The target is small ribosomal subunit protein uS19 from Methanobrevibacter smithii.

Target sequence: MARKIFKYKGYTLEELQDMSLEEVMELFPARQRRSLKRGFLPRQQIVLDKMRKLNKEGSKDGRPVVIRTHCRDMIVLPEMVGTTFGIYNGQNFVEVTIEPEMIGCYFGEFAPTRQKVQHGDPGMGATRSSMFVPLK

Starting nanobody, numbered sequentially along the chain: QWQLVESGGGLVQAGGSLRLSCTASGFQLGYRDMAWYRQTAGNEREWVAFIYVNGNAYYAKSVKGRFTISRDNAKNTVYLQMNSLKPEDTAVYYCATYIAVPERGSDFHWGQGTPVTVSS

In silico complex, binder last:
């Protein structure tokens, strides 16, 4: 049985993906909207161009292409859903496959700069099977 | 929990056709890029076809023109239409999606597979 259908302010993912950036940004919180209205930095535009090229041309060997970026201030757009990004956290590129619920968030939210617990990490042992089951 | 269940495999003569189905549970298939792979005994899984969230489809060279991947989001199902089948297409066929979750790792999530045998 599938999870419930995602809606953002009454719109389905398909509807959001059919909107222009200008239409989508009006649905976002004020901070994100103002940032998007200023336009993308060159580094941010490169991320978008790579993603759009991948969506247009496909992967050569069927493996997901991970698009690595330092752009922690990039805002998740509807067209990014399904794409895997590697987001820099100051040390490593954290791989994240974009879910619809992430729309409007900043990339940096998914790649925290805080160091993990050094030893005695309890998380994996308690719910190991959940690594392969989406949380929502 | 996430599950992918393939069906539609079987025995078919060369030149024939089969349609494979893969139904997802626990997640919305339309929010993810989906793929078909195949595997023969003793070999690594081989990519066959890929469909992006936006609906664009791509194919391995060995199947281009003969196979078509498609998706019906209302049924939470991805399909592989296989035409002009050859004995070389004999394999176990898997549907799959790649998932990367921060702090939890990344890997393919696979179905159980559906065997396809193409006799000469």

Every structure and binding call here comes from prediction, not from measurement.

We begin with two substitutions in the binder, asparagine 56 to tyrosine and alanine 100 to leucine. With these in place, predicted binding is far weaker than for the starting design, our reference until something beats it. In the reference, Asn56 in CDR2 hydrogen-bonds to the backbone of target Asn55, while Ala100 in CDR3 lies against a target strand, pairing backbones with its Thr97. The variant has no reliable pose. Leucine may be too bulky for so close an approach, but either substitution could be responsible.

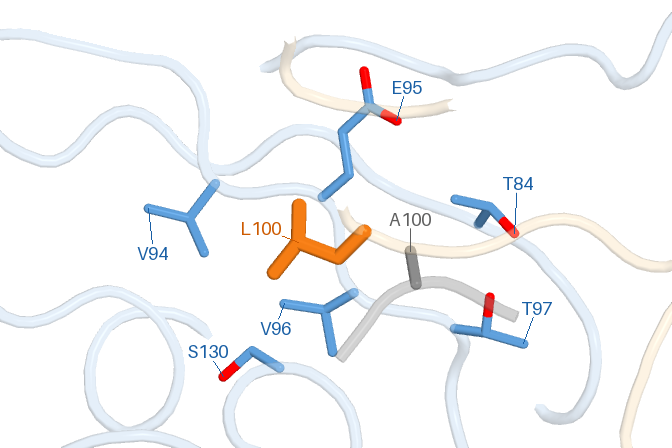
Alanine 100 to leucine, with the old side chain gray, the new one orange, and target residues, including Glu95, Val96 and Thr97, blue. In every panel, a dashed line is a polar contact in that particular model; the description keeps to bonds found in a majority of the models.

Next come tyrosine 31 to alanine and phenylalanine 108 to asparagine. In the prediction, the pair appears to compromise binding severely. Tyr31 in CDR1 rests against target Phe6, Leu13 and Pro100 and hydrogen-bonds to the Phe6 backbone, while Phe108 in CDR3 covers target Pro64. Without these rings the binder cannot be placed with confidence, plausibly because two separate nonpolar patches lose their partners.

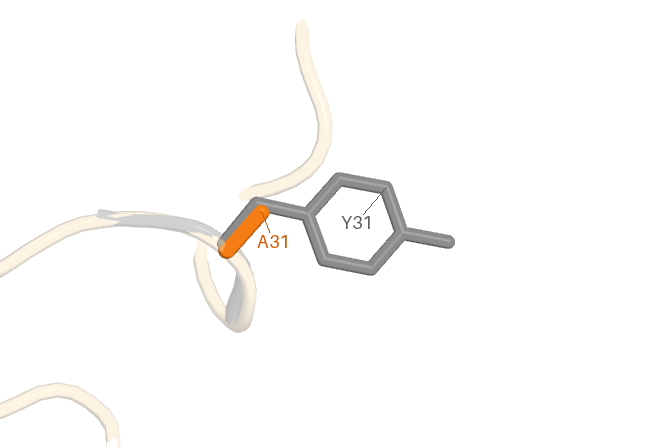
Tyrosine 31 to alanine, with the old binder laid onto the new pose and no target residue near enough to draw.

Now take phenylalanine 27 to glutamine and aspartate 33 to tyrosine, both in CDR1. With these, the binder is expected to bind less tightly. Position 27 loses its faint contact with target Ala2 and Arg3. Asp33 only grazes target Gly82, whereas Tyr33 reaches the target's Gly62 backbone, Arg63 and Pro64. But the pose shifts and binder Tyr31 lets go of target Phe6, which may outweigh the gains.

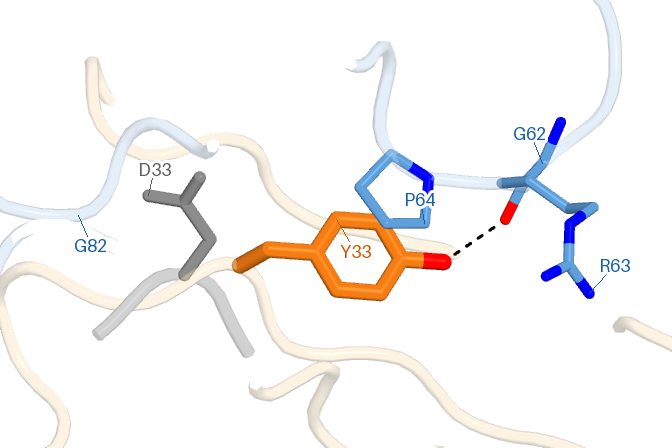
Aspartate 33 to tyrosine, beside target Gly62, Arg63, Pro64 and Gly82.

Tyrosine 58 to asparagine with isoleucine 99 to valine is likely a wash for predicted binding, so the reference stays. In CDR2, Tyr58 hydrogen-bonds to the backbone of target Asn55 and Lys56 and leans on Glu57 and Gly58. The smaller Asn58 bonds to the target's Glu57 backbone instead, in a shifted pose. Position 99 in CDR3 makes only glancing contact either way. The ring at 58 seems dispensable.

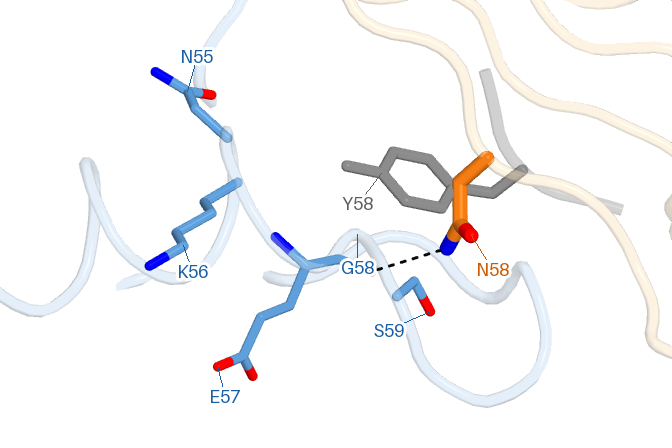
Tyrosine 58 to asparagine, along target Asn55 through Ser59.

We now pair arginine 32 to tyrosine with tyrosine 58 to asparagine. In silico, affinity improves, and this variant becomes the reference. In CDR1, Arg32 forms a salt bridge with target Glu99, whereas Tyr32 hydrogen-bonds to that glutamate and lies against it. Binder Asn58 sits on target Gly58, and as the pose adjusts, binder Asp33 settles against target Gly82. A snug ring may be worth more here than a flexible charge pair, though neither substitution is tested alone.

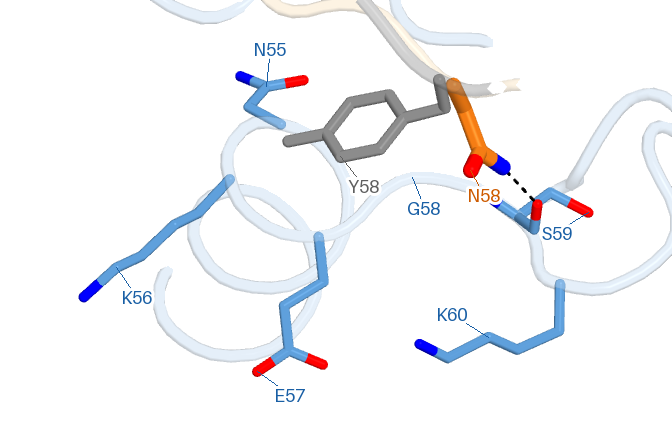
Tyrosine 58 to asparagine, with target Asn55 through Lys60.

With glutamine 28 to aspartate and alanine 100 to serine in place, modelled binding is far weaker than for the new reference. There, Gln28 in CDR1 touches target Ile5, and binder Ala100 fits against target Glu95 and Val96. No dependable pose emerges for the variant. Both substitutions add polarity at packing contacts, which may be the cost.

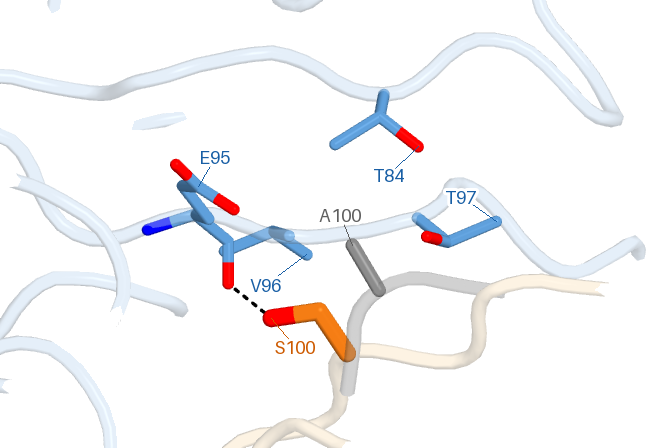
Alanine 100 to serine, near target Thr84, Glu95, Val96 and Thr97.

Proline 102 to glycine, on its own, appears to compromise predicted binding badly. Pro102 in CDR3 sits on target Val94 and Val96. Glycine gives up that packing for a backbone hydrogen bond with target Glu95, while binder Ser106 loses its bond to the same glutamate. Proline probably supplies both a nonpolar surface and loop stiffness, and glycine offers neither.

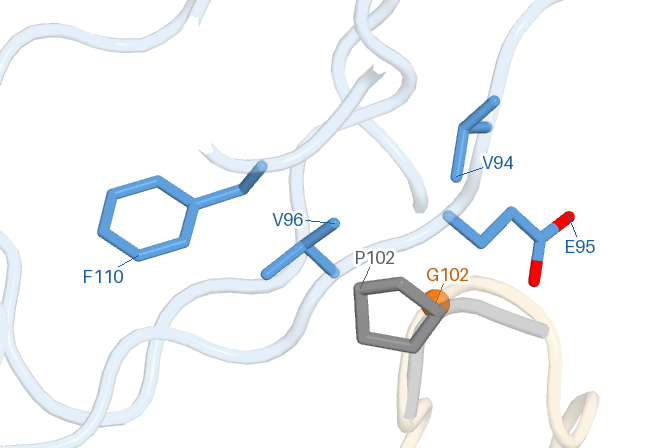
Proline 102 to glycine, facing target Val94, Glu95, Val96 and Phe110.

With glutamine 28 to threonine and alanine 100 to serine, the binder is expected to bind much less tightly. Thr28 trades target Ile5 for hydrogen bonds to Arg3 and the Lys4 backbone. Ser100 keeps the bonds to target Thr97 and adds one to the Glu95 backbone, but no longer rests on Val96. The pose moves, and binder Tyr52 leaves target Leu54. The added hydrogen bonds apparently fail to repay the lost packing.

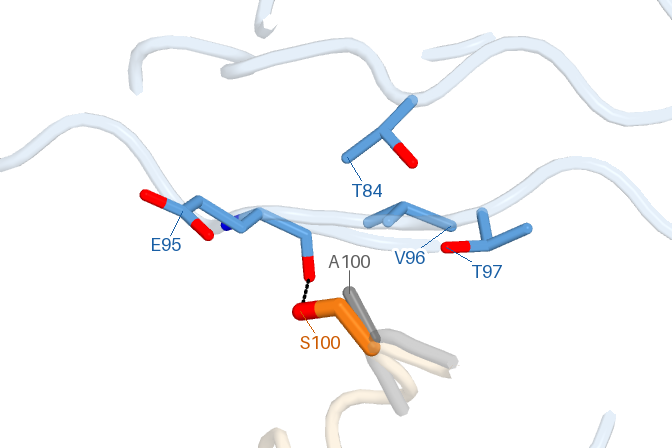
Alanine 100 to serine, alongside target Thr84 and Glu95 through Thr97.

Asparagine 54 to tyrosine with proline 102 to lysine is likely a large setback for computed affinity. In CDR2, Asn54 only brushes target Asn55, while Tyr54 reaches target Gln17 and Glu79. Lys102, however, keeps just a trace of proline's contact with the target valines, and in the altered pose binder Ala100 loses its backbone pairing with target Thr97. Given the glycine result, losing proline is the likelier cause.

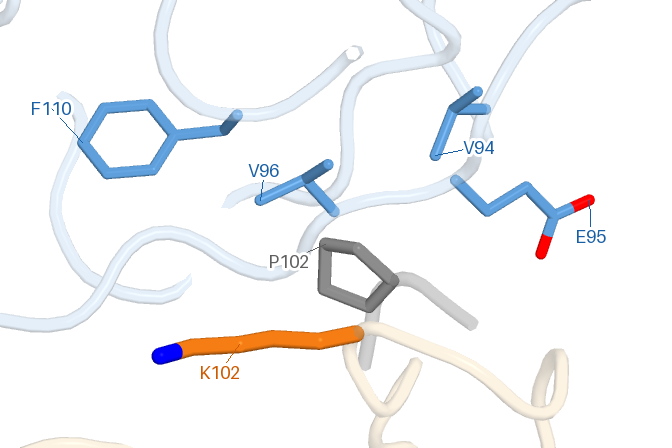
Proline 102 to lysine, near target Val94, Glu95, Val96 and Phe110.

Consider asparagine 58 to threonine with serine 106 to leucine. In silico, affinity declines steeply relative to the reference. There, binder Asn58 contacts target Gly58, and Ser106 in CDR3 hydrogen-bonds to target Glu95. Leucine's side chain cannot make that bond, and branched threonine may fit the target loop poorly, but the pose is too uncertain to tell us more.

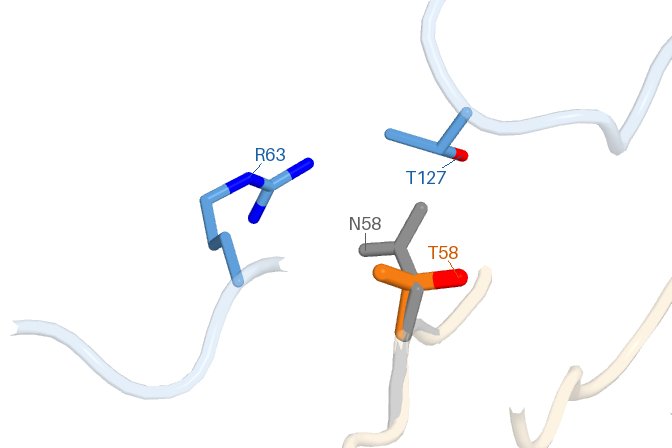
Asparagine 58 to threonine, with the old binder laid onto the new pose and target Arg63 and Thr127 drawn.

With glutamine 28 to aspartate and alanine 100 to arginine in place, predicted binding is far weaker than for the reference. Binder Gln28's contact with target Ile5 and binder Ala100's fit along the strand give way to no trustworthy arrangement. Leucine, serine and arginine at 100 have now all accompanied large losses. That suggests a site for something both small and nonpolar, although each comes with a second substitution.

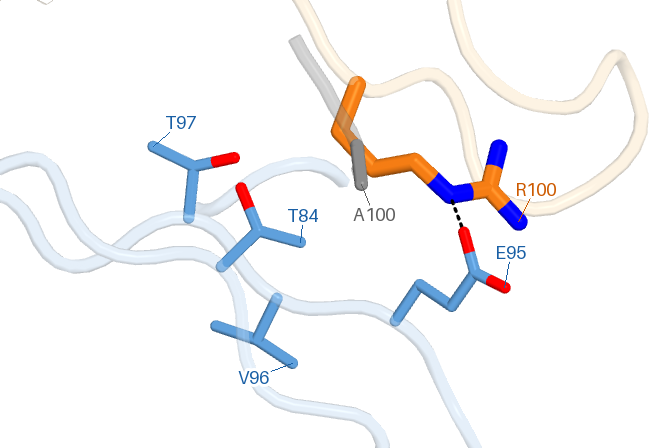
Alanine 100 to arginine, beside target Thr84, Glu95, Val96 and Thr97.

Asparagine 54 to leucine, alone, appears to boost modelled binding slightly, and we carry it into the reference. Where the binder's asparagine hardly reaches target Asn55, leucine rests against Gln17 on a target helix. A little extra buried surface would account for a gain this modest.

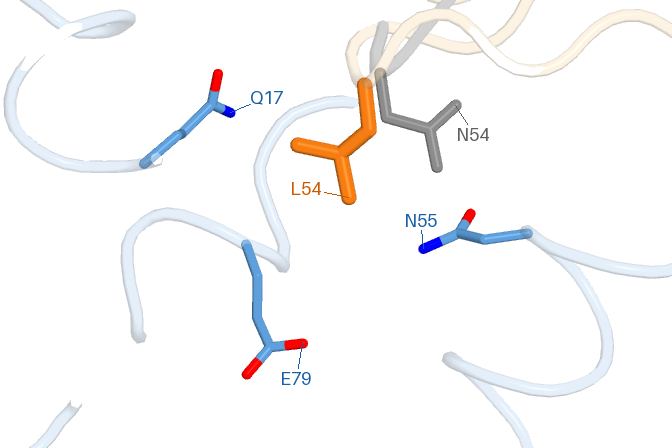
Asparagine 54 to leucine, among target Gln17, Asn55 and Glu79.

With tyrosine 52 to glutamine and arginine 104 to leucine, the binder is expected to bind far less tightly. Tyr52 in CDR2 lies across the target's Leu54 and Gly58, whereas Arg104 in CDR3 merely skims target Leu135. The variant finds no convincing pose. The tyrosine has more contact to lose, so we suspect its missing ring, without being able to isolate it.

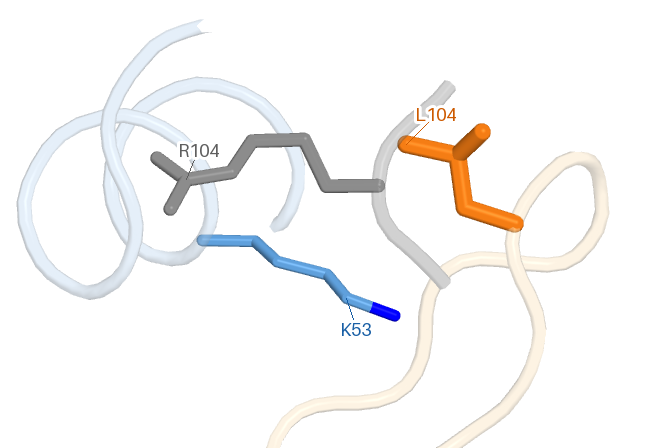
Arginine 104 to leucine, with the old binder laid onto the new pose and target Lys53 drawn.

Leucine 54 to asparagine with phenylalanine 108 to tyrosine is likely a setback for predicted affinity. Binder position 54 exchanges packing on target Gln17 for a hydrogen bond to the Asn55 backbone, and binder Tyr52 loses touch with target Leu54. Tyr108 covers target Pro64, as phenylalanine does. Undoing the leucine's small gain probably explains part of the loss, and the added hydroxyl may cost something too.

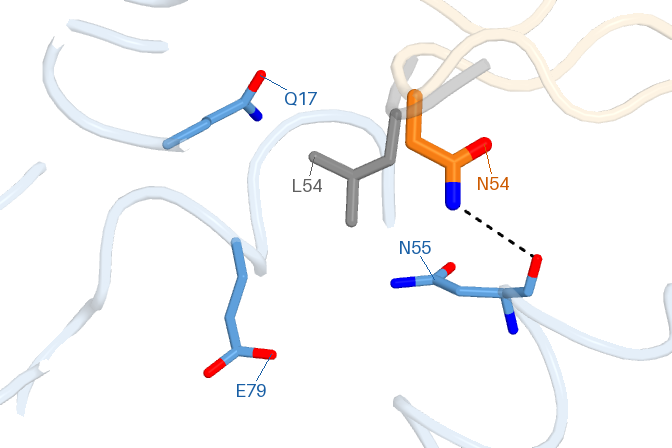
Leucine 54 to asparagine, among target Gln17, Asn55 and Glu79.

We turn to glutamate 103 to tyrosine and phenylalanine 108 to methionine, both in CDR3. In silico, affinity slips slightly below the reference. Glu103 has no stable partner there, while Tyr103 hydrogen-bonds to target Asn89 and nestles among target residues including Val94, Pro112 and Gln115. Met108 still meets target Pro64. The pose shifts, and binder Pro102 comes off target Val94. With so much gained as well as lost, the contacts do not clearly explain the result.

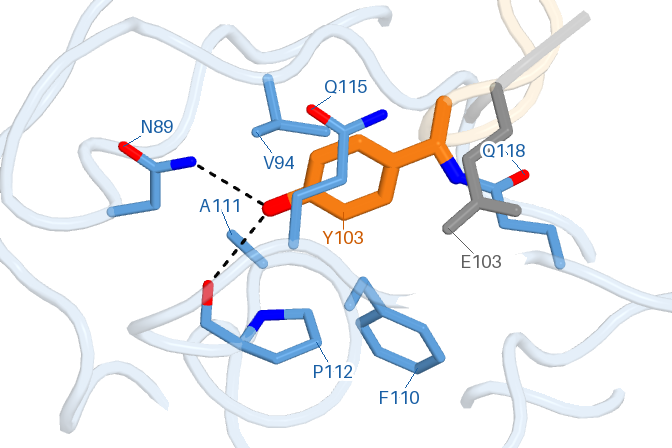
Glutamate 103 to tyrosine, with target residues including Asn89, Val94, Pro112, Gln115 and Gln118.

With aspartate 33 to asparagine and arginine 104 to leucine in place, predicted binding is stronger than for the reference, and both are kept. Asp33 makes only marginal contact with target Gly82, whereas Asn33 hydrogen-bonds to its backbone, perhaps because an amide can donate a hydrogen where a carboxylate cannot. Leu104 lies against target Ser129, replacing arginine's faint touch on Leu135. We cannot divide the credit, but leucine is tolerated here, which strengthens our earlier suspicion about losing binder Tyr52.

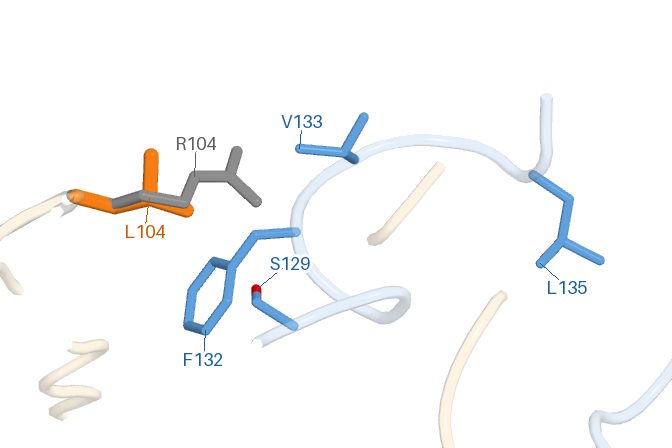
Arginine 104 to leucine, near target Ser129, Phe132, Val133 and Leu135.

That variant is the best overall, with a confidently modelled interface and far better predicted binding than the start. It carries the substituted residues Tyr32, Asn33, Leu54, Asn58 and Leu104.

Its sequence: QWQLVESGGGLVQAGGSLRLSCTASGFQLGYYNMAWYRQTAGNEREWVAFIYVLGNANYAKSVKGRFTISRDNAKNTVYLQMNSLKPEDTAVYYCATYIAVPELGSDFHWGQGTPVTVSS

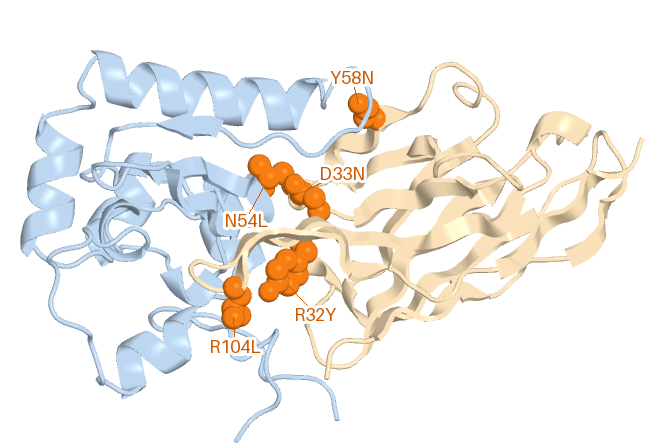
The whole final complex, with the target pale blue, the binder pale orange, and side chains that differ from the start as orange spheres.

So what does this target want? In the binder's CDR3, the predictions favor a close fit along the target strand from Val94 to Thr97: a small, nonpolar alanine at 100, proline at 102 against the valines, and probably a small hydrogen-bonding residue at 106 for target Glu95. Phenylalanine at 108 suits target Pro64, and leucine at 104 fits beside target Ser129.

In CDR1, they favor tyrosine at 31 on the nonpolar patch around target Phe6, tyrosine at 32 against target Glu99, and a neutral amide at 33 for the target's Gly82 backbone. In CDR2, they favor an aromatic ring at 52 over target Leu54 and Gly58 and, mildly, leucine at 54 against target Gln17, while asparagine suffices at 58.

Most of these preferences rest on paired substitutions, with only positions 54 and 102 tested alone. Taken together, the predictions advise against stripping the rings at binder positions 31, 52 and 108, putting bulk or polarity at 100, replacing the proline at 102, or gaining new hydrogen bonds at the expense of existing packing.